Side-chain changes in an antibody Fv modelled against a tail assembly chaperone

The site on this tail assembly chaperone poses a mixed chemical problem. Its helices and loops place aromatic and aliphatic side chains close to glutamates and glycines, so a binder has to cover nonpolar surface while accommodating the polar groups beside it. All structures and binding outcomes described here are computed by a model that assesses predicted interfaces, and none is measured.

Target sequence: MTSKNTPAAAEALGEIIPFAFEGKDFAVAPSSEWSFDAIEAYEEGRVLAFLREILDETSFKTLRAMKPKASVLGEFVGALQKAAGIAGN

Starting design: VH: QVQLVQSGAEVKKPGSSVKVSCKASGYTKKLPRQSWVRQAPGQGLEYLGYIFPIRDSQNYNDKFKGRVTITADKSTSTAYMELSSLRSEDTAVYYCARDEDLSFKLNLEVWGQGTMVTVSS VL: DVVMTQSPLSLPVTLGQPASISCRSSQSLVDQLGYTVLYWFQQRPGQSPRRLIYKASNRDSGVPDRFSGSGSGTDFTLKISRVEAEDVGVYYCMQSIQQTVTFGQGTKLEIK

Structure prediction before any mutation:
């Protein structure tokens, strides 16, 4: 079951967080559901490994099909951060 | 807003150890890394290392030759930095700092008030 | 290690005039996402450092718009368009490109 509520509401309920990027829909797991592998990839700076762990399978395939250059991937990470309530810099 | 509150000033003798605490409050983020930085009187900033509490993993500046130990207690949101075999040149203000969540790189967004450690005979 | 070199180390400025601080890194600070992992900090007398600029050019919340950061690759600049008395302090650049952190030497800004 996917939530169409705000990211804050989805995070509180442990539900998938929807967001849009370049006209496509994506879904990311709330931080409470991130696996050990995701957290390890995060600390090690392995961005694509991290994204594979926290995006649902359809979302990761959509991202891969876009064949994003580094700058576009950086913008995607920014959109994800906002959606997940992780207002990073 | 996240606040980092550090333990009080310390006066230590050469050869002893000091342990400084840094408690985070008002914090809801999930992936904190916490760094330690020091500043000798009239000098610049010197990085000591960090801890990533979720993995209990640390990274230290080699300059300190194993004299520094950084630990964390997740249940109290408190990190600790211990510096052993103290010398007079370790006299400094010691700061803790935290990154934003999901920054991938260290970025020291928020700083504690600092803890003065004085090492004298 | 990545070496960070600031100039000038001492910067006397007349109130209301612009100030410019340079920071140079020994290697590129552009990461695999295209971000420049270069940060500027202000330390007012007797206070903790405060981050002013993240990712080379972005002001942190609450930082006055007279502060701006620019540059890319290895050469970076912090500018203050009109120096105010409260801007007195030491400014540091910092890099974190390879899971390491190094600071520049600091630039002491003072009013003439």
């Amino acid at each position: 079951m996917t939530s169409k509520n705000t990211p804050a509401a989805a995070e509180a309920l442990g539900e998938i967080i929807p967001f849009a990027f370049e006209g496509k829909d994506f879904a990311v797991a709330p931080s409470s559901e991130w696996s050990f592998d995701a957290i390890e990839a995060y600390e090690e700076g392995r961005v694509l490994a991290f994204l594979r762990e926290i995006l649902d399978e359809t979302s990761f395939k959509t991202l891969r099909a876009m064949k994003p250059k580094a700058s576009v991937l950086g913008e995607f990470v920014g959109a994800l951060q906002k959606a997940a309530g992780i207002a990073g810099n | 807003q996240v606040q980092l509150v550090q333990s009080g000033a310390e006066v230590k003798k050469p050869g002893s150890s000091v342990k400084v605490s840094c408690k985070a409050s008002g914090y809801t983020k999930k992936l904190p890394r916490q760094s330690w930085v020091r500043q000798a009187p009239g000098q610049g900033l010197e990085y000591l290392g960090y801890i990533f509490p979720i993995r209990d993993s640390q990274n230290y500046n080699d300059k300190f030759k194993g004299r520094v130990t950084i630990t964390a207690d997740k249940s109290t949101s408190t990190a600790y930095m211990e510096l052993s075999s103290l010398r007079s040149e370790d006299t400094a203000v010691y700061y803790c700092a935290r990154d934003e969540d999901l920054s991938f790189k260290l970025n020291l967004e928020v700083w504690g008030q600092g803890t003065m450690v004085t090492v004298s005979s | 290690d990545v070496v960070m070199t600031q100039s000038p180390l001492s910067l006397p400025v007349t109130l209301g005039q612009p100030a410019s601080i340079s920071c140079r890194s020994s290697q590129s600070l552009v990461d695999q996402l295209g971000y420049t992992v270069l940060y500027w900090f202000q330390q007012r007398p007797g206070q903790s450092p405060r981050r002013l600029i993240y990712k080379a050019s972005n002001r942190d919340s609450g930082v006055p718009d007279r502060f701006s950061g620019s540059g890319s690759g290895t050469d970076f600049t912090l500018k203050i368009s009109r120096v105010e008395a409260e801007d007195v302090g030491v400014y540091y650049c910092m890099q974190s490109i390879q899971q390491t952190v190094t600071f520049g030497q600091g630039t002491k800004l003072e009013i003439k």

Binder residues carry HC for the heavy chain or LC for the light chain, and residues without a prefix belong to the target. Numbering is sequential along each chain and follows no antibody scheme. Each trial is made on the best design so far, initially the starting design.

Trial 1 makes the change LC L33G in CDR-L1. The starting design cannot be placed reliably on the target, so the leucine's contacts are unknown. The variant's predicted interaction loses strength against the starting design, and the change is dropped. Its placement is also uncertain. Glycine removes a nonpolar side chain and can loosen a loop, but there are no contacts to show whether either effect matters.

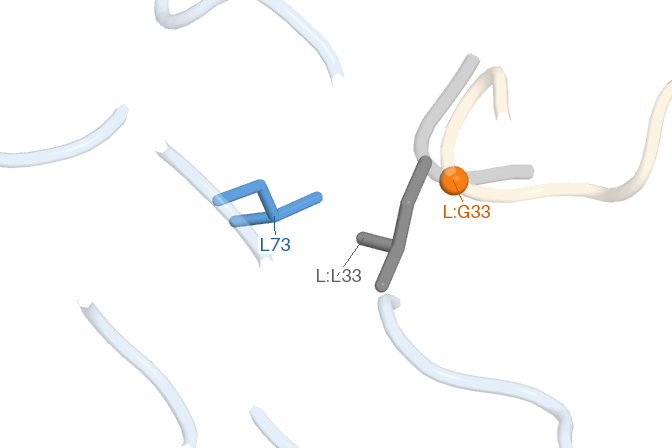
LC L33G near target L73, with the old binder laid onto the new pose; close-ups show the old side chain in gray, the new one in orange and target residues in blue. Only one of the repeated predictions is pictured each time, with dashes for its possible hydrogen bonds; the text follows the consensus of the predictions, so the two can differ.

Trial 2 combines LC Q32K + LC K55T, in CDR-L1 and CDR-L2, where neither old residue has assignable partners. The binder bearing this pair is predicted to engage the target less tightly than the starting design does, and the pair is set aside. The binding geometry remains unresolved, and the loss cannot be traced to either change.

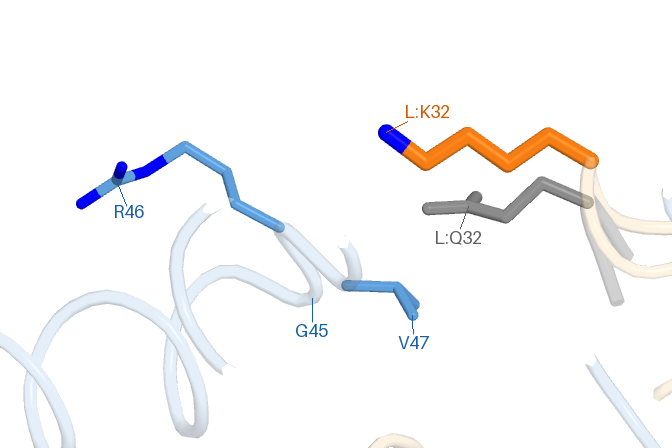
LC Q32K with target G45, R46 and V47.

Trial 3 applies LC G34A + LC Q99K, in CDR-L1 and CDR-L3, again with the old contacts unknown. The computed binding outcome, relative to the starting design, is a large gain, and this variant becomes the best design so far. The complex now has a well-defined arrangement, in which LC A34 rests against target A70 and S71 while LC K99 only grazes E43. The added methyl may fill a shallow space and restrict the loop's flexibility, and the lysine may suit the acidic surface nearby. Neither change is tested alone, so the credit belongs to the pair.

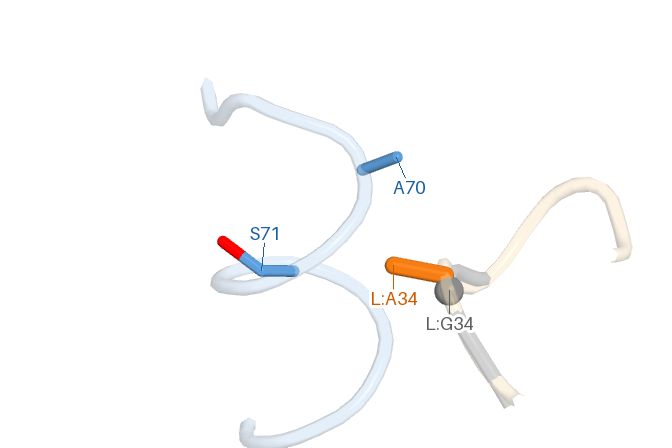
LC G34A with target A70 and S71.

Trial 4 makes HC R55G + LC Y35L. The CDR-H2 arginine lies against target I39 and E40 and forms salt bridges with E40 and E43, while the CDR-L1 tyrosine covers G74 and hydrogen bonds to its backbone. When the pair is applied, contact with the target is expected to weaken, so both old residues stay. The glycine scarcely reaches I39 and E43, and the leucine has no consistent partner. Either set of lost interactions could account for the decline.

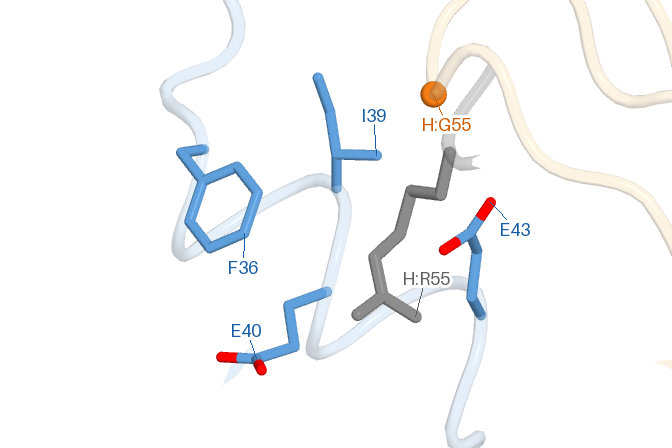
HC R55G with target F36, I39, E40 and E43.

Trial 5 makes HC L102F in CDR-H3. The leucine contacts target Y42, F50, Q81 and I86, and its backbone hydrogen bonds to Q81. The variant's computed affinity improves over the best design so far, and the change is carried forward. The phenylalanine keeps that bond and meets W34, Y42, F50, V77 and Q81. Elsewhere, HC Y50 gains a hydrogen bond to E43 and HC K30 loses touch with S31. A larger, flat ring probably fills this aromatic pocket more completely than leucine does.

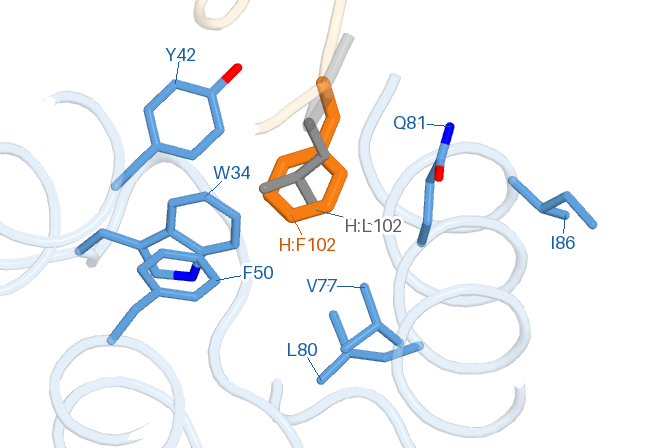
HC L102F among target W34, Y42, F50, V77, Q81 and I86.

Trial 6 makes HC K29W in CDR-H1, where the lysine has no lasting contact with the target. The modelled interaction gains strength over the best design so far, and the change is kept. The tryptophan lies against W34, Y42 and I86. In the same loop, HC L31 now reaches I39, and HC R33 hydrogen bonds to the backbone of Y42 and E43. The indole appears to extend the nonpolar interface and may help seat its neighbors.

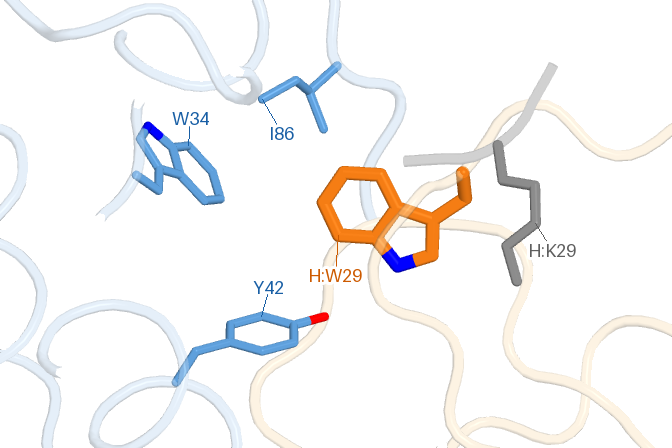
HC K29W with target W34, Y42 and I86.

Trial 7 makes LC Y54R at a framework position whose tyrosine leans on the target's terminal N89. The binder bearing this change is predicted to hold the target about as tightly as the best design so far, which stays in place. The arginine only brushes N89, and HC D101 also loses its packing against that residue. Close packing at the end of the target chain seems to contribute little.

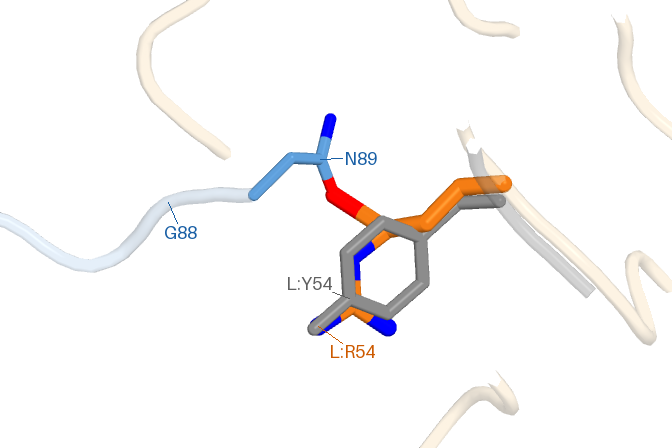
LC Y54R with target G88 and N89.

Trial 8 combines HC D101F + LC Q32F. The CDR-H3 aspartate lies along target A87, G88 and N89 and hydrogen bonds to N89, while the glutamine touches V47 and hydrogen bonds to the backbone of G45. Compared with the best design so far, the predicted binding outcome is a large loss, and the pair is dropped. HC F101 contacts I86 and LC F32 contacts V47, but neither ring can supply the old hydrogen bond. HC W29 loses Y42 and I86, and HC R33 loses its bond to Y42, although HC R55 gains packing against E43. Both the missing bonds and the disturbance of CDR-H1 may contribute, and this trial cannot separate the two changes.

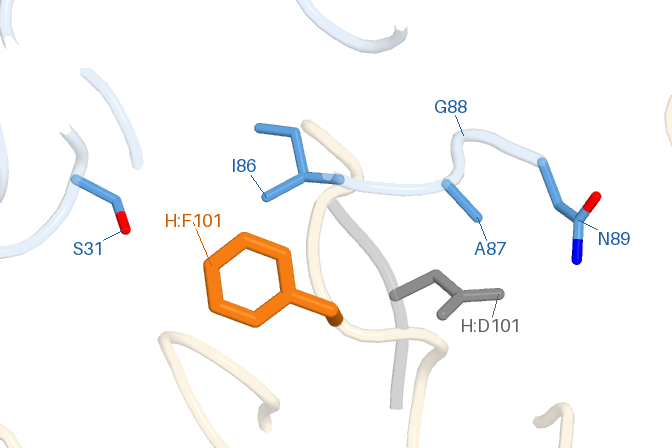
HC D101F with target S31, I86, A87, G88 and N89.

Trial 9 makes LC Q32F alone, replacing the same glutamine at target G45 and V47. With this change, modelled contact with the target weakens greatly, and the glutamine is retained. The variant no longer settles into a reliable position. A plausible reading is that the amide's bond to G45 helps anchor CDR-L1, which also agrees with the decline of the lysine-containing pair in trial 2. Since LC Q32F is enough for a large loss, the separate effect of HC D101F remains unknown.

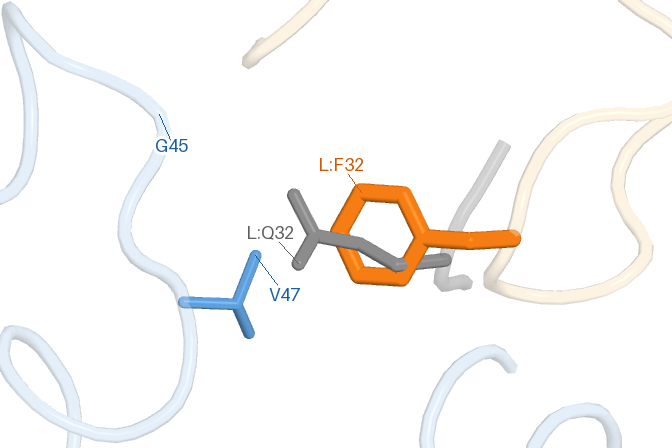
LC Q32F with target G45 and V47.

Trial 10 makes LC L33W, replacing a leucine that sits among target V47, L73, G74 and V77. The variant's computed affinity declines sharply relative to the best design so far, and the leucine stays. The tryptophan touches V47, L48 and L73 but gives up G74 and V77, and LC Q32 loses contact with V47. The indole is probably too bulky for this space. Together with the glycine result, this suggests a preference for a nonpolar side chain of medium size.

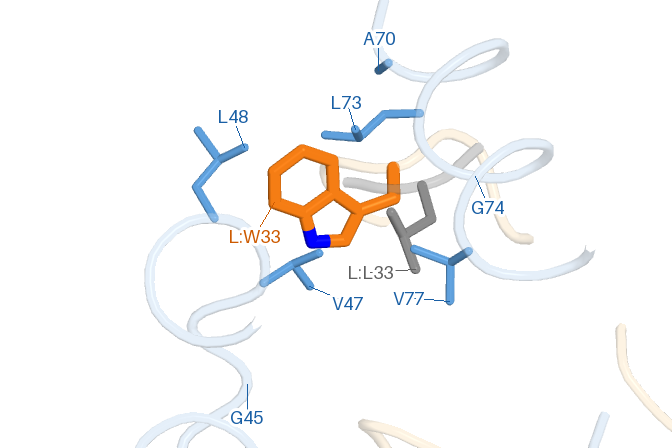
LC L33W among target V47, L48, L73, G74 and V77.

Trial 11 makes HC L31T in CDR-H1, where the leucine contacts target W34, I39 and Y42. The predicted interaction loses much of its strength against the best design so far, and the change is dropped. The threonine finds no stable partner, and HC R33 loses its bond to the Y42 backbone. A shorter, more polar side chain apparently cannot cover this hydrophobic patch.

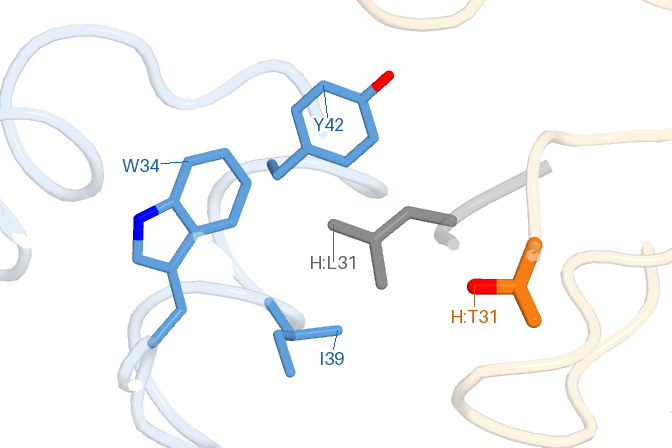
HC L31T with target W34, I39 and Y42.

Trial 12 makes HC F102Y. In the best design so far, the phenylalanine meets target W34, Y42, F50, Q81 and I86 and shares a backbone-to-backbone hydrogen bond with A87. The binder bearing tyrosine is predicted to engage the target far less tightly, so phenylalanine remains. The new ring packs only against W34 and I86, and the residue's backbone bonds to Y42 and Q81. HC W29 loses Y42 and HC R33 loses its bonds to Y42 and E43, while LC R51 picks up N89. The added hydroxyl probably fits poorly in the nonpolar pocket, shifting the ring and the neighboring loop.

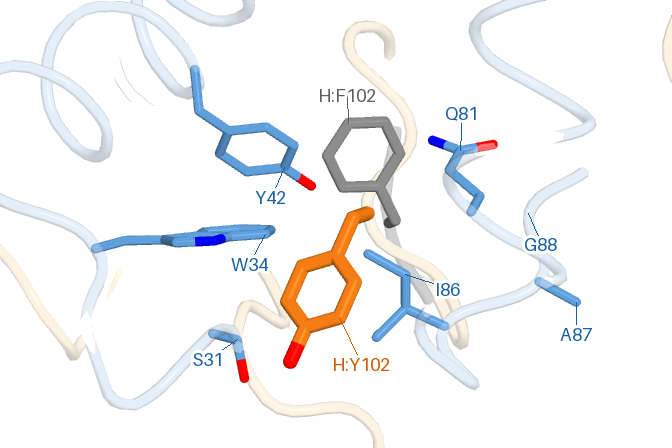
HC F102Y with target W34, Y42, Q81, I86 and A87.

Trial 13 combines HC R55L + HC S103D. The arginine contacts target I39 and pairs with E40 and E43, and the CDR-H3 serine hydrogen bonds through its backbone to Y42. Set against the best design so far, the computed binding outcome is about even, and the pair is not adopted. The leucine lies against F36, I39 and E40, and the aspartate keeps the backbone bond. HC W29 loses Y42, and HC S57 loses a hydrogen bond to E43. Nonpolar packing may compensate for the salt bridges in a way that glycine cannot in trial 4, although both trials include a second change.

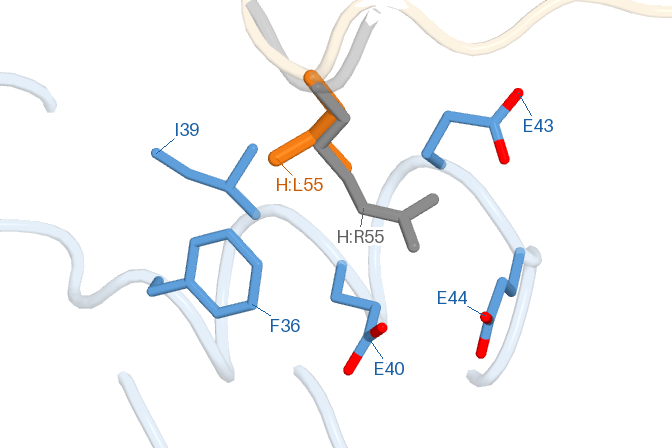
HC R55L with target F36, I39, E40 and E43.

Trial 14 makes HC L31V, again replacing the leucine that meets target W34, I39 and Y42. When this change is applied, contact with the target is expected to weaken, and the leucine is kept. The valine reaches only Y42, and both HC D101 and HC F102 lose their interactions with A87. Valine is nonpolar but shares threonine's short, branched shape, so reach seems to matter here as well as hydrophobicity.

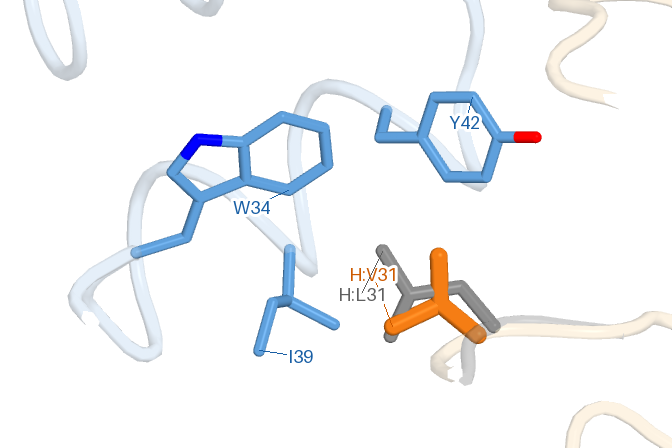
HC L31V with target W34, I39 and Y42.

Trial 15 applies HC S57T + HC D101E. The CDR-H2 serine hydrogen bonds to target E43, and the aspartate runs along A87 to N89, bonding to N89. The variant's computed affinity is on par with the best design so far, which is left unchanged. The threonine preserves the bond to E43, while the glutamate keeps A87 and G88 but loses N89. Each change conserves a functional group, which may explain the tolerance, and N89 again looks dispensable.

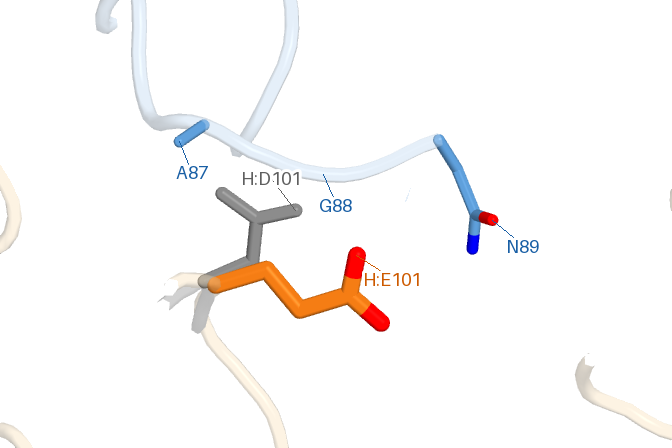
HC D101E with target A87, G88 and N89.

Trial 16 makes HC R33K in CDR-H1, where the arginine hydrogen bonds to the backbone of target Y42 and E43. The modelled interaction keeps roughly the strength of the best design so far, and the arginine stays. The lysine retains the E43 bond and packs against that residue, while HC I54 loses I39. Another long, positively charged hydrogen bond donor appears sufficient.

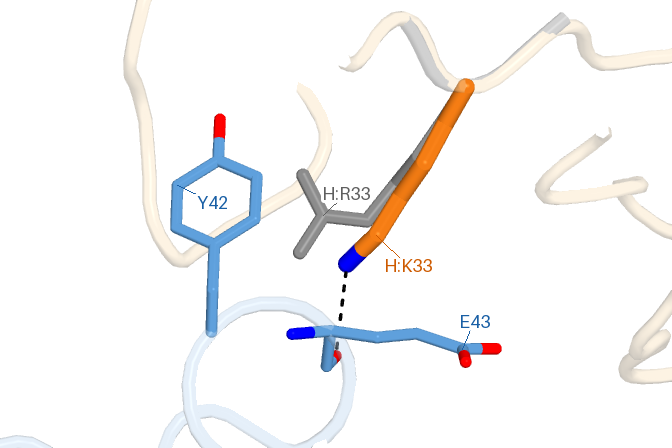
HC R33K with target Y42 and E43.

Trial 17 makes HC K30I, replacing a CDR-H1 lysine that forms a salt bridge with target E11. The binder bearing isoleucine is predicted to engage the target about as tightly as the best design so far, and the change is not carried forward. The isoleucine rests against S31 instead. The salt bridge may be worth little, as is common for those exposed to water, or the new packing may offset its loss.

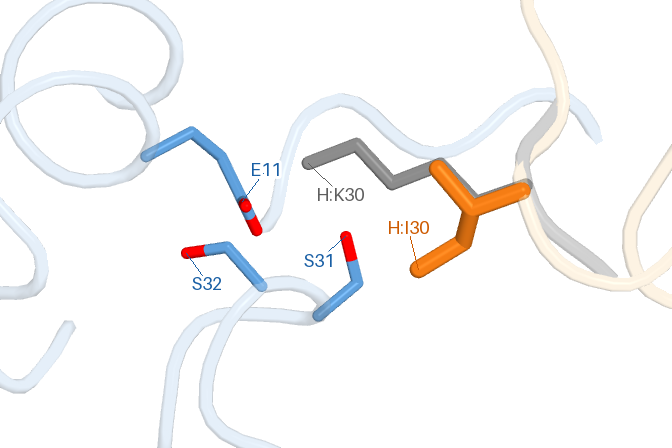
HC K30I with target E11, S31 and S32.

The best design overall is the variant from trial 6, which carries HC K29W + HC L102F + LC G34A + LC Q99K. It ranks far above the starting design in predicted binding, and its interface is modelled with confidence.

Final design: VH: QVQLVQSGAEVKKPGSSVKVSCKASGYTWKLPRQSWVRQAPGQGLEYLGYIFPIRDSQNYNDKFKGRVTITADKSTSTAYMELSSLRSEDTAVYYCARDEDFSFKLNLEVWGQGTMVTVSS VL: DVVMTQSPLSLPVTLGQPASISCRSSQSLVDQLAYTVLYWFQQRPGQSPRRLIYKASNRDSGVPDRFSGSGSGTDFTLKISRVEAEDVGVYYCMQSIQKTVTFGQGTKLEIK

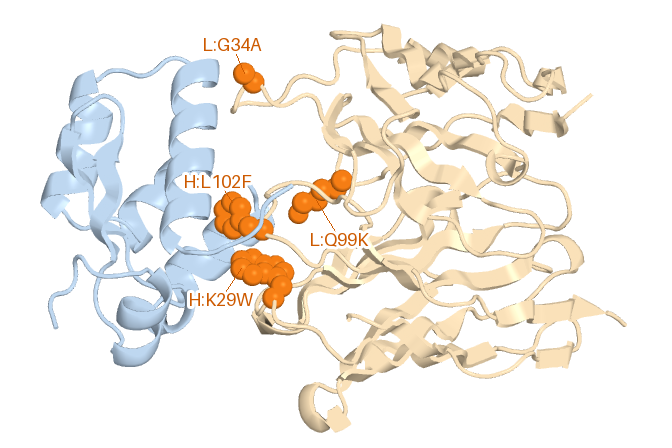
The whole final complex, with the target in pale blue, the binder in pale orange and side chains that differ from the start as orange spheres.

The predictions favor a binder that covers the target's hydrophobic surface around W34, I39, Y42, F50 and I86 with closely fitted side chains. That means phenylalanine at HC 102, tryptophan at HC 29 and the reach of leucine at HC 31. HC F52 and HC F104 also contact this region but are not varied. On the light chain, the favored residues are leucine at LC 33, between target V47 and the helix bearing L73 to V77, and glutamine at LC 32, bonded to the G45 backbone. LC A34 and LC K99 are supported as a pair, and the evidence for LC Y35 also comes only from a combined change.

Around this core, the predictions allow more freedom. HC 33 accepts either arginine or lysine, and HC 30 and LC 54 each tolerate a quite different residue. Within paired changes, HC 55 accepts a leucine that still packs against I39 and E40, HC 57 accepts either small hydroxyl residue, and HC 101 accepts either acid. The changes to avoid for predicted binding are shortening HC 31, adding a hydroxyl to the ring at HC 102, removing or greatly enlarging the side chain at LC 33, replacing the amide at LC 32 with a phenyl ring, and stripping the contacts of HC R55 and LC Y35 together.